# Redesigning a minibinder for a Pseudomonas lipocalin-like protein

The target is a lipocalin-like domain-containing protein from Pseudomonas.

Target sequence, possibly a single domain: MRTPSKLILGLAFSLFGLSAQAACDLDLDGKWKVVQTSIGADGPRKVEDMPHEYGFKDGNIHVLMGFIDVTKTYSCNGKSFTINKLEPATMDVVSSAPGKMTWVEQGGKLYLYLERI

Starting binder sequence: MTKEEKIRMFEKMIRFLYEARGYKVTIEKLPNGKARAIAVKGDTTYIIDYDASTNELTFEKKINGKTYFYDPDGKFLI

Predicted complex (target, then binder):
């Protein structure tokens, strides 16, 4: 018997690959208020002085920002989420603690500092 | 809110949306509770019109001079 045994190892790779597909690692559900923003992680923080909130429920995200008041769908993979229909609106959650998160726009310098409300 | 307060909130909202992403923002206050913002970065320009009496926003996007209108029902904004 000469070795198609690498095919058996290939099946093991397939099972391992399936188990490596990450679910959402974030506890997003609920309402979050942006309290500060910065440009860059070490940039001066600005206190948010307009309505700026995000509500996550049942696969939907409610975005309130100034006069903007809309609900979109979102997807979550690992420690990132994407608001469908913003180009592209993927946020990396770079810090999470009880009732507090820090988000950064993927590929950008905009940091949002949030508190659960 | 007064129309003047609405125009100030419009300015804050536009500057937040665009300045952090490297756009140069210019705001022009217009008669009758209206305002126009222009956000420019590289070959891309956004022109945003606001009417405080109706709370309507209209977005126009230009890339290399080519115009893309966003639906006033707010699909990009919303």
């Amino acid at each position: 018997m000469r070795t198609p045994s690498k095919l058996i190892l290939g099946l093991a790779f397939s099972l391992f690959g399936l188990s490596a597909q990450a679910a959402c690692d974030l506890d997003l559900d609920g309402k979050w208020k942006v309290v500060q923003t910065s440009i860059g992680a070490d940039g001066p923080r600005k206190v948010e002085d307009m309505p700026h909130e995000y509500g996550f429920k049942d696969g939907n995200i409610h975005v309130l920002m100034g006069f903007i008041d809309v609900t979109k769908t979102y997807s979550c993979n690992g420690k990132s989420f994407t608001i469908n229909k913003l180009e592209p609106a993927t946020m990396d959650v770079v810090s999470s603690a009880p009732g507090k998160m820090t988000w950064v726009e993927q590929g950008g310098k905009l940091y949002l500092y949030l508190e659960r409300i | 809110m007064t129309k003047e307060e609405k125009i100030r909130m419009f300015e804050k909202m536009i500057r937040f949306l665009y300045e952090a992403r490297g756009y140069k923002v210019t705001i022009e206050k217009l008669p009758n509770g209206k305002a126009r913002a222009i956000a420019v970065k590289g070959d891309t320009t956004y022109i945003i019109d606001y009417d405080a009496s109706t709370n309507e926003l209209t977005f126009e996007k230009k890339i290399n001079g080519k115009t893309y209108f966003y639906d006033p029902d707010g699909k990009f904004l919303i």

All structures and binding effects here are computed rather than measured.

## The binder's helix

The first design combines M9L, F10K, M13P and K75Y, and is predicted to bind more loosely than the starting binder, which serves as the parent sequence. Originally, helix residues M9 and M13 rest against target G66 and F67, while F10 and loop residue K75 only graze the target. The variant cannot be placed reliably. Proline may disrupt the helix, but its effect is not isolated.

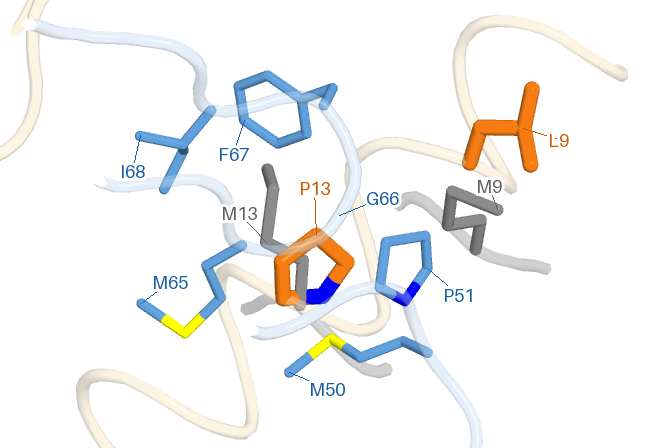
M13P and M9L near target P51, G66, F67 and I68, with old side chains gray, new ones orange and target residues blue. Each close-up shows one of several predicted models, with close polar atoms joined by dashes; the text goes by what most predictions agree on, which may be fewer bonds.

After R21S, the binder is expected to hold the target more loosely than the parent sequence does. A salt bridge to target E105 becomes a hydrogen bond, and binder K12 stops leaning on target D49. A short, neutral side chain seems a poor replacement for arginine's charge and reach.

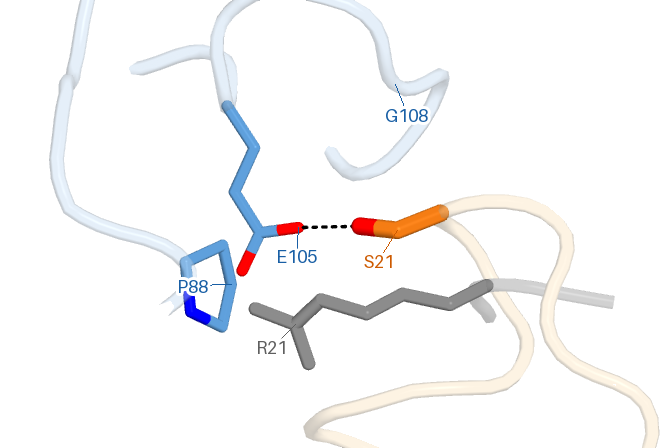
R21S with target P88, E105 and G108.

M9K alone makes the binder stick far less tightly in the prediction. M9 lies against target P51, G66 and F67, whereas the lysine variant has no dependable bound arrangement. This nonpolar patch probably suits a flexible, uncharged methionine better.

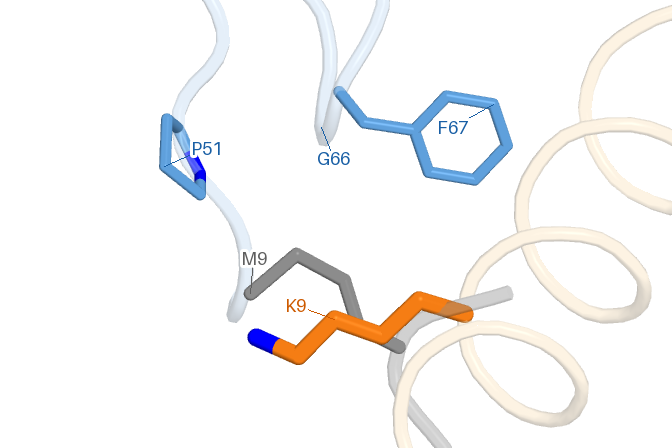
M9K beside target P51, G66 and F67.

Once K12Y is introduced, the modelled interaction weakens sharply. K12 lies along target D49 and forms a salt bridge with it. Tyrosine's contacts are uncertain, but losing the charge pair is a plausible cause. The parent sequence is still the starting binder.

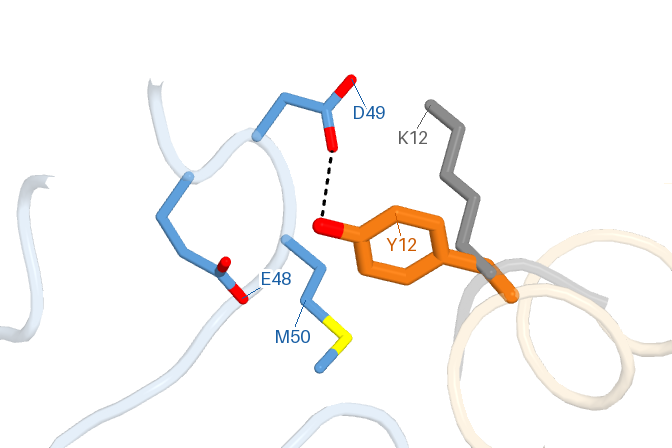
K12Y beside target E48, D49 and M50.

Predicted affinity following F16H, R21H, K61Y and K75E decreases, and the binder shifts. H16 keeps phenylalanine's contacts with target M50 and H52 but loses M65, L110 and L112. The salt bridges from binder R21 to target E105 and from strand residue K61 to target E87 disappear, and the new glutamate puts a like charge near E87. Any of these could contribute.

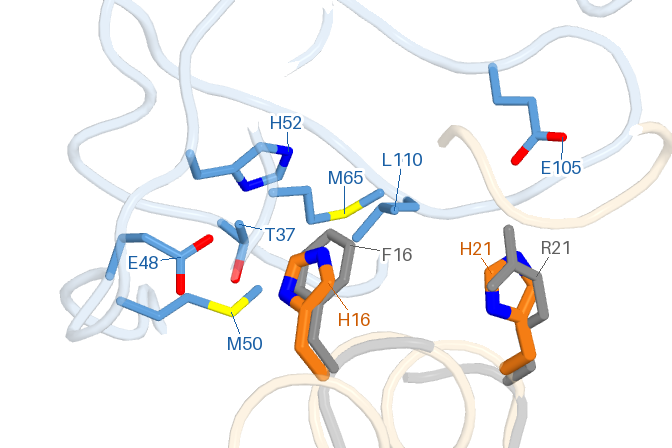
F16H and R21H near target M50, H52, E105 and L110, with the old binder overlaid on the new pose.

## The C-terminal loop

With F76D, the binder is predicted to bind more tightly. F76 only brushes target L86 and E87. Aspartate nestles against target K85 and L86, hydrogen bonds through its backbone to K85, and bonds to the backbone of L86 and E87. These interactions apparently outweigh the nearby negative charge of E87. F76D joins the parent sequence.

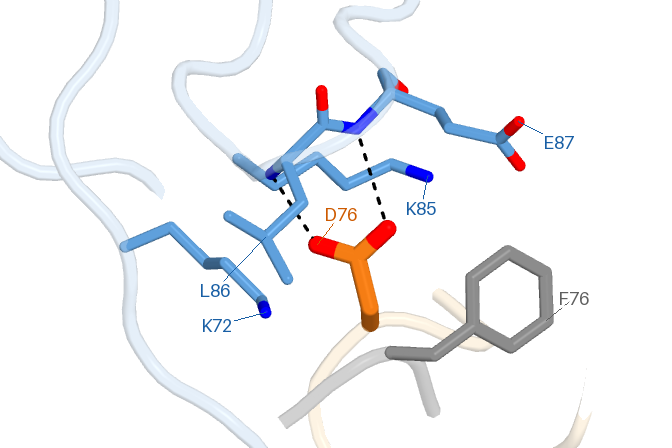
F76D with target K72, K85, L86 and E87.

After I78V, the modelled binder holds on far more loosely than this new parent. I78 touches target V63, M65, I68 and V70, while valine makes no lasting contact. The binder shifts, also separating its M9, Y46 and L57 from target M50, E87 and I68, respectively. The contacts do not explain why so small a change spreads so far.

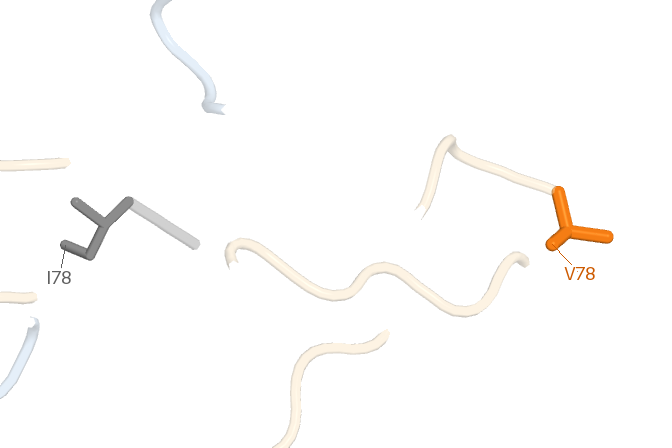
I78V, with the old binder overlaid on the new pose.

Together, Y46H, L57M, D76I and I78F are expected to make the binder stick less tightly. On the strands, H46 loses tyrosine's hydrogen bond to target E87, and residue 57 moves from target I68 to F67. In the loop, I76 touches target L86 without aspartate's hydrogen bonds, and F78 keeps target I68 and V70 but loses V63 and M65. Both polar bonding and nonpolar fit may suffer, and the set is dropped.

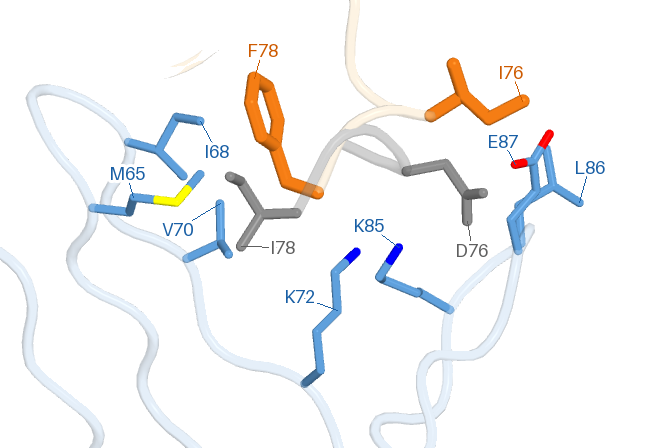
I78F and D76I near target I68, V70, K85 and L86.

## The sheet and its neighbors

Once K6R, F59R, T67I and D71E are introduced, the computed interaction strengthens. Where F59 hardly reaches target E87, arginine forms a salt bridge, and E71 gains a contact with target L86. Binder residue 6 still only skims target F67, and binder residue 67 stays off the interface. The new charge pair is a likely contributor, though untested alone. All four enter the parent sequence.

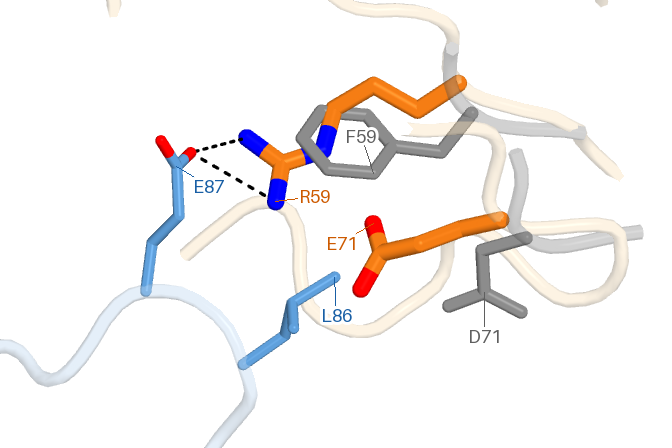
F59R and D71E beside target L86 and E87.

Predicted affinity following M9F, F10G, R21K and E71R falls steeply. In the parent, M9 and F10 meet target F67, R21 pairs with target E105, and E71 touches target L86. No trustworthy complex emerges for the variant. A rigid ring at position 9 or a helix-loosening glycine could be responsible.

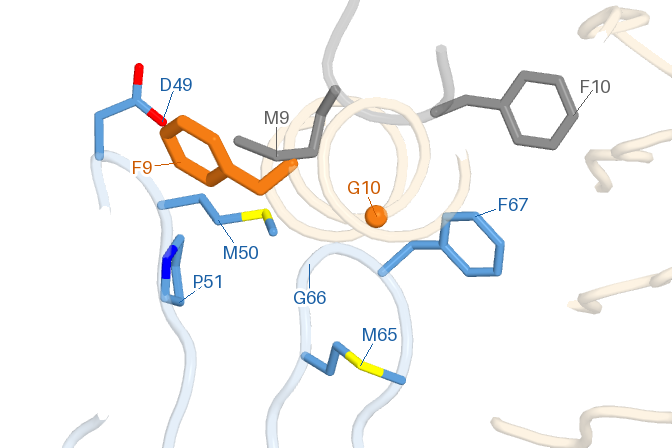
M9F and F10G near target M50, P51, G66 and F67.

With K12E, R21I, L57I and R59Q, the design is predicted to bind far more loosely. It removes the positive charges that pair with target D49, E105 and E87, and alters a leucine touching target F67. Its placement is unresolved, but a poorer match to these acidic residues is a reasonable inference.

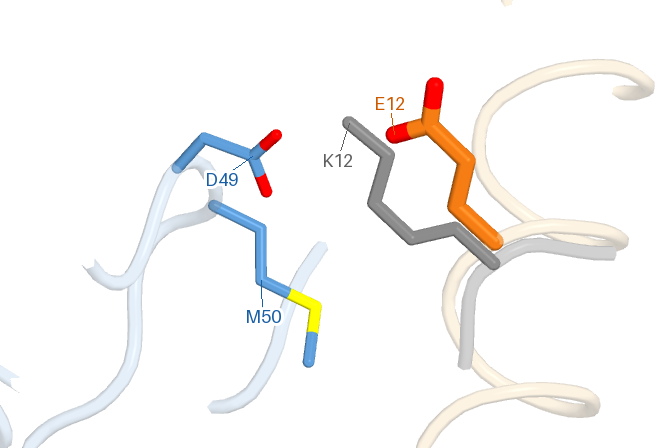
K12E beside target D49 and M50.

After I78V, now made in the parent that includes R59 and E71, the binder is expected to hold on more tightly. Valine keeps isoleucine's contacts with target V63, M65 and I68, while the backbone hydrogen bond to target K85 passes from binder residue 78 to L77. The contrast with the earlier I78V design suggests that the surrounding sequence decides whether valine fits. This time it is carried forward.

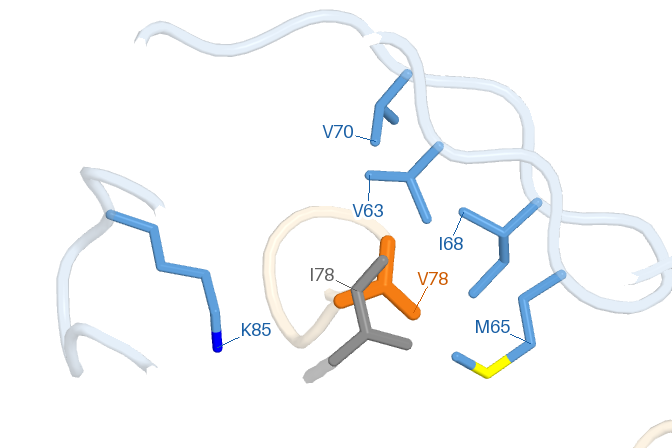
I78V with target V63, M65, I68, V70 and K85.

K29R leaves the modelled binder sticking about as before. Neither lysine nor arginine at this first-strand position makes a persistent target contact, so the parent sequence keeps K29.

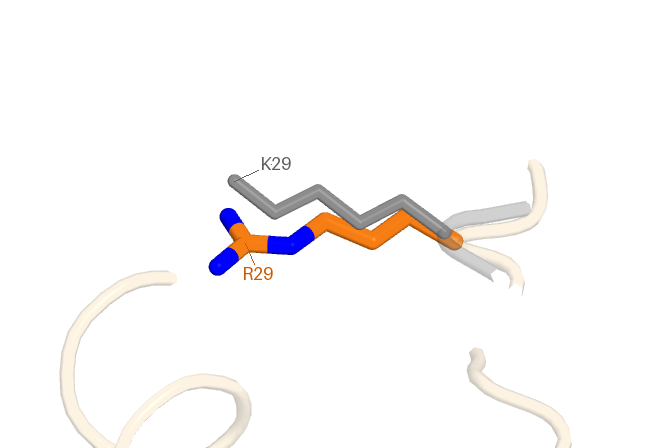
K29R on the binder.

Once T58S is introduced, the predicted interaction persists essentially unaltered. Neither side chain engages the target from this strand, although the backbone hydrogen bond to target K85 moves from binder L77 to D76. T58 stays.

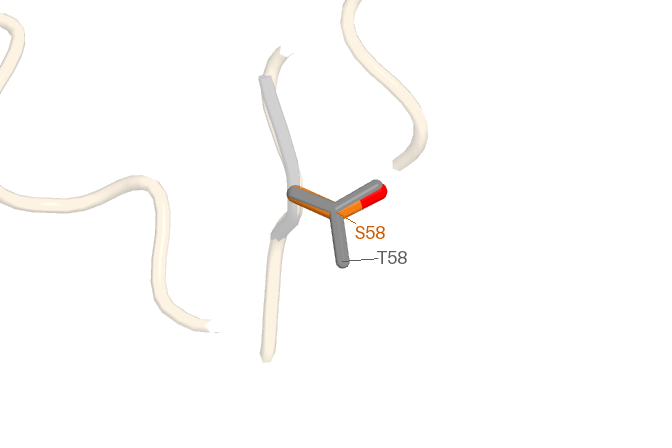
T58S on the binder.

## Around the target's nonpolar patches

Computed affinity following M9F, L57D, R59K and K61R drops greatly. In the parent, M9 and L57 both touch target F67, while R59 and K61 form salt bridges with target E87. The variant's contacts cannot be established. Since both positive charges survive, the ring at 9 or the acid at 57 is a natural suspect, though altered salt-bridge geometry may also matter.

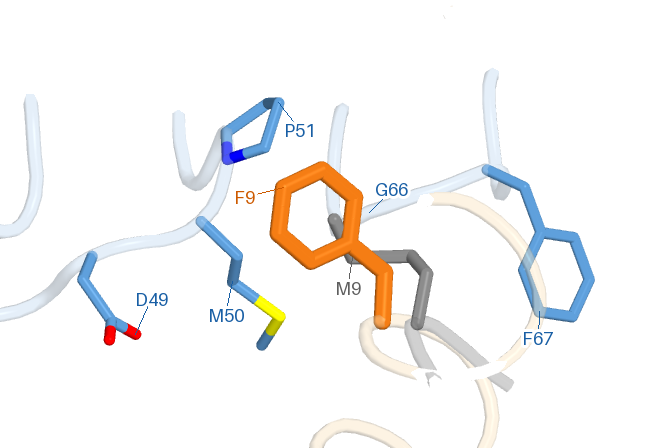
M9F near target M50, P51, G66 and F67.

With M13F, the binder is predicted to bind far more loosely. Methionine fits against target M65, G66, F67 and I68, and phenylalanine retains all but G66. That modest difference hardly explains so large an effect, but a rigid ring may follow this surface less well than a flexible chain.

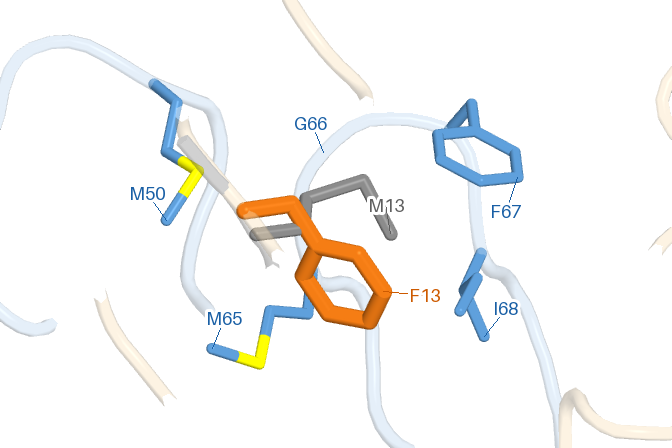
M13F among target M65, G66, F67 and I68.

After A20T, E71M, L77G and V78M, the binder's expected hold is much looser than the parent's. T20 adds target I39 to its contact with L110, but M71 leaves target L86, G77 loses the backbone hydrogen bond to target K85, and M78 keeps only target I68. The salt bridge from binder K61 to target E87 also goes. These scattered losses probably add up, and the parent sequence stands.

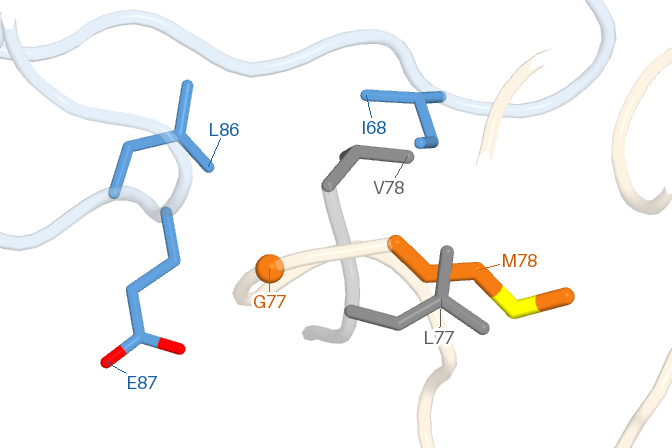
V78M and L77G near target I68, L86 and E87, with the old binder overlaid on the new pose.

Together, F16L, A20P, D51N and G74A make the binder stick more tightly in the prediction. L16 keeps target T37, M65 and L110 while giving up M50, H52 and L112. P20 retains target L110, adds I39 and gains a backbone-to-backbone hydrogen bond with target K109. Binder positions 51 and 74 have no stable target contact before or after. Proline late in the helix may position the backbone favorably, but no substitution can be credited alone. All four are kept.

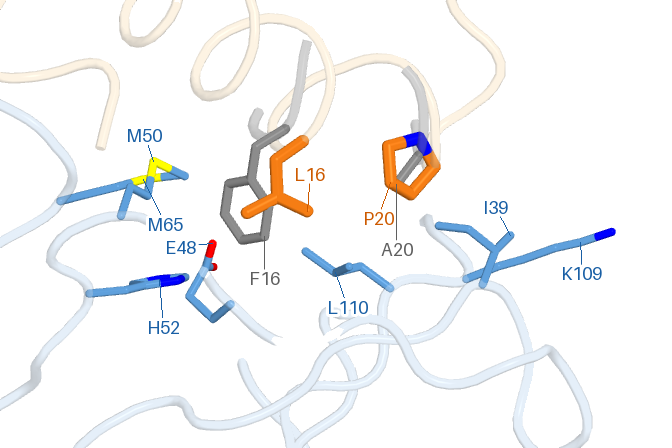
F16L and A20P near target I39, M65, K109 and L110.

Once F69W is introduced, the modelled interaction stays about the same. Either ring rests against target L86 and E87 from the binder's fifth strand, so the extra bulk seems to add little. F69 remains.

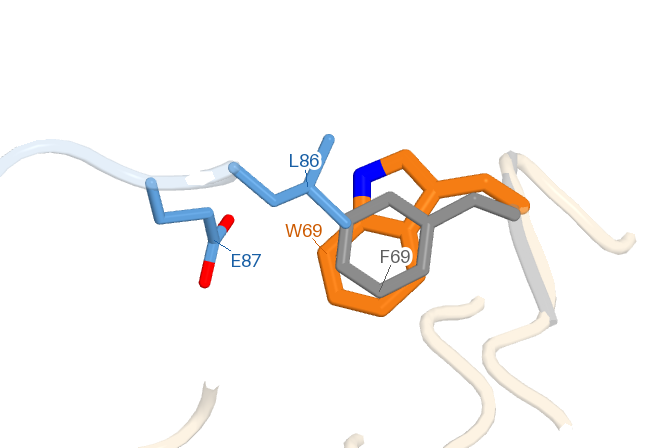
F69W beside target L86 and E87.

## The interface as a whole

The best design carries K6R, F16L, A20P, D51N, F59R, T67I, D71E, G74A, F76D and I78V. Its interface is modelled with confidence, and it is predicted to bind far more tightly than the starting binder.

Final sequence: MTKEERIRMFEKMIRLLYEPRGYKVTIEKLPNGKARAIAVKGDTTYIIDYNASTNELTREKKINGKIYFYEPDAKDLV

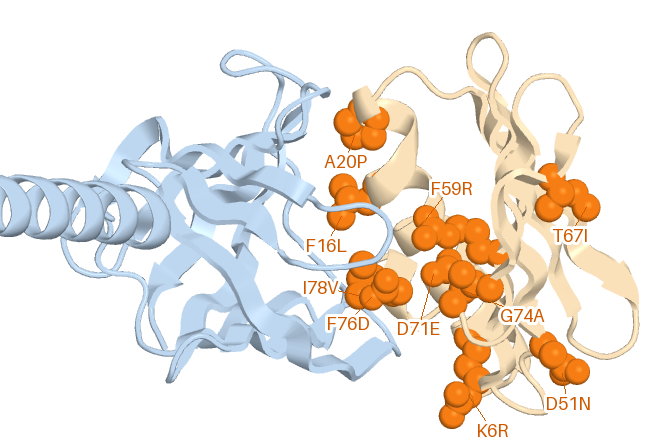
The final complex, with the target pale blue, the binder pale orange and side chains that differ from the start as orange spheres.

The predictions favor a binder helix with flexible methionines at 9 and 13, covering the target's M50 and its stretch from M65 to I68. Binder F10, L17 and Y50 add nonpolar contact there, and L16 and P20, adopted within a group, reach target L110. Around this core, the predictions favor positive side chains facing acids: binder K12 with target D49, R21 with target E105, and R59 and K61 with target E87.

In the binder's C-terminal loop, they favor aspartate at 76, hydrogen bonding to the target loop around K85 and L86, and a compact, branched side chain at 78 against target V63, M65 and I68. Whether valine or isoleucine serves better appears to depend on the rest of the binder.

The clearest things to avoid, according to the single-substitution predictions, are lysine at 9, phenylalanine at 13, and trading the positive charge at 12 for tyrosine or at 21 for serine. Proline at 13, phenylalanine at 9 and longer or bulkier residues at 78 also look unfavorable, but that evidence comes only from combined substitutions.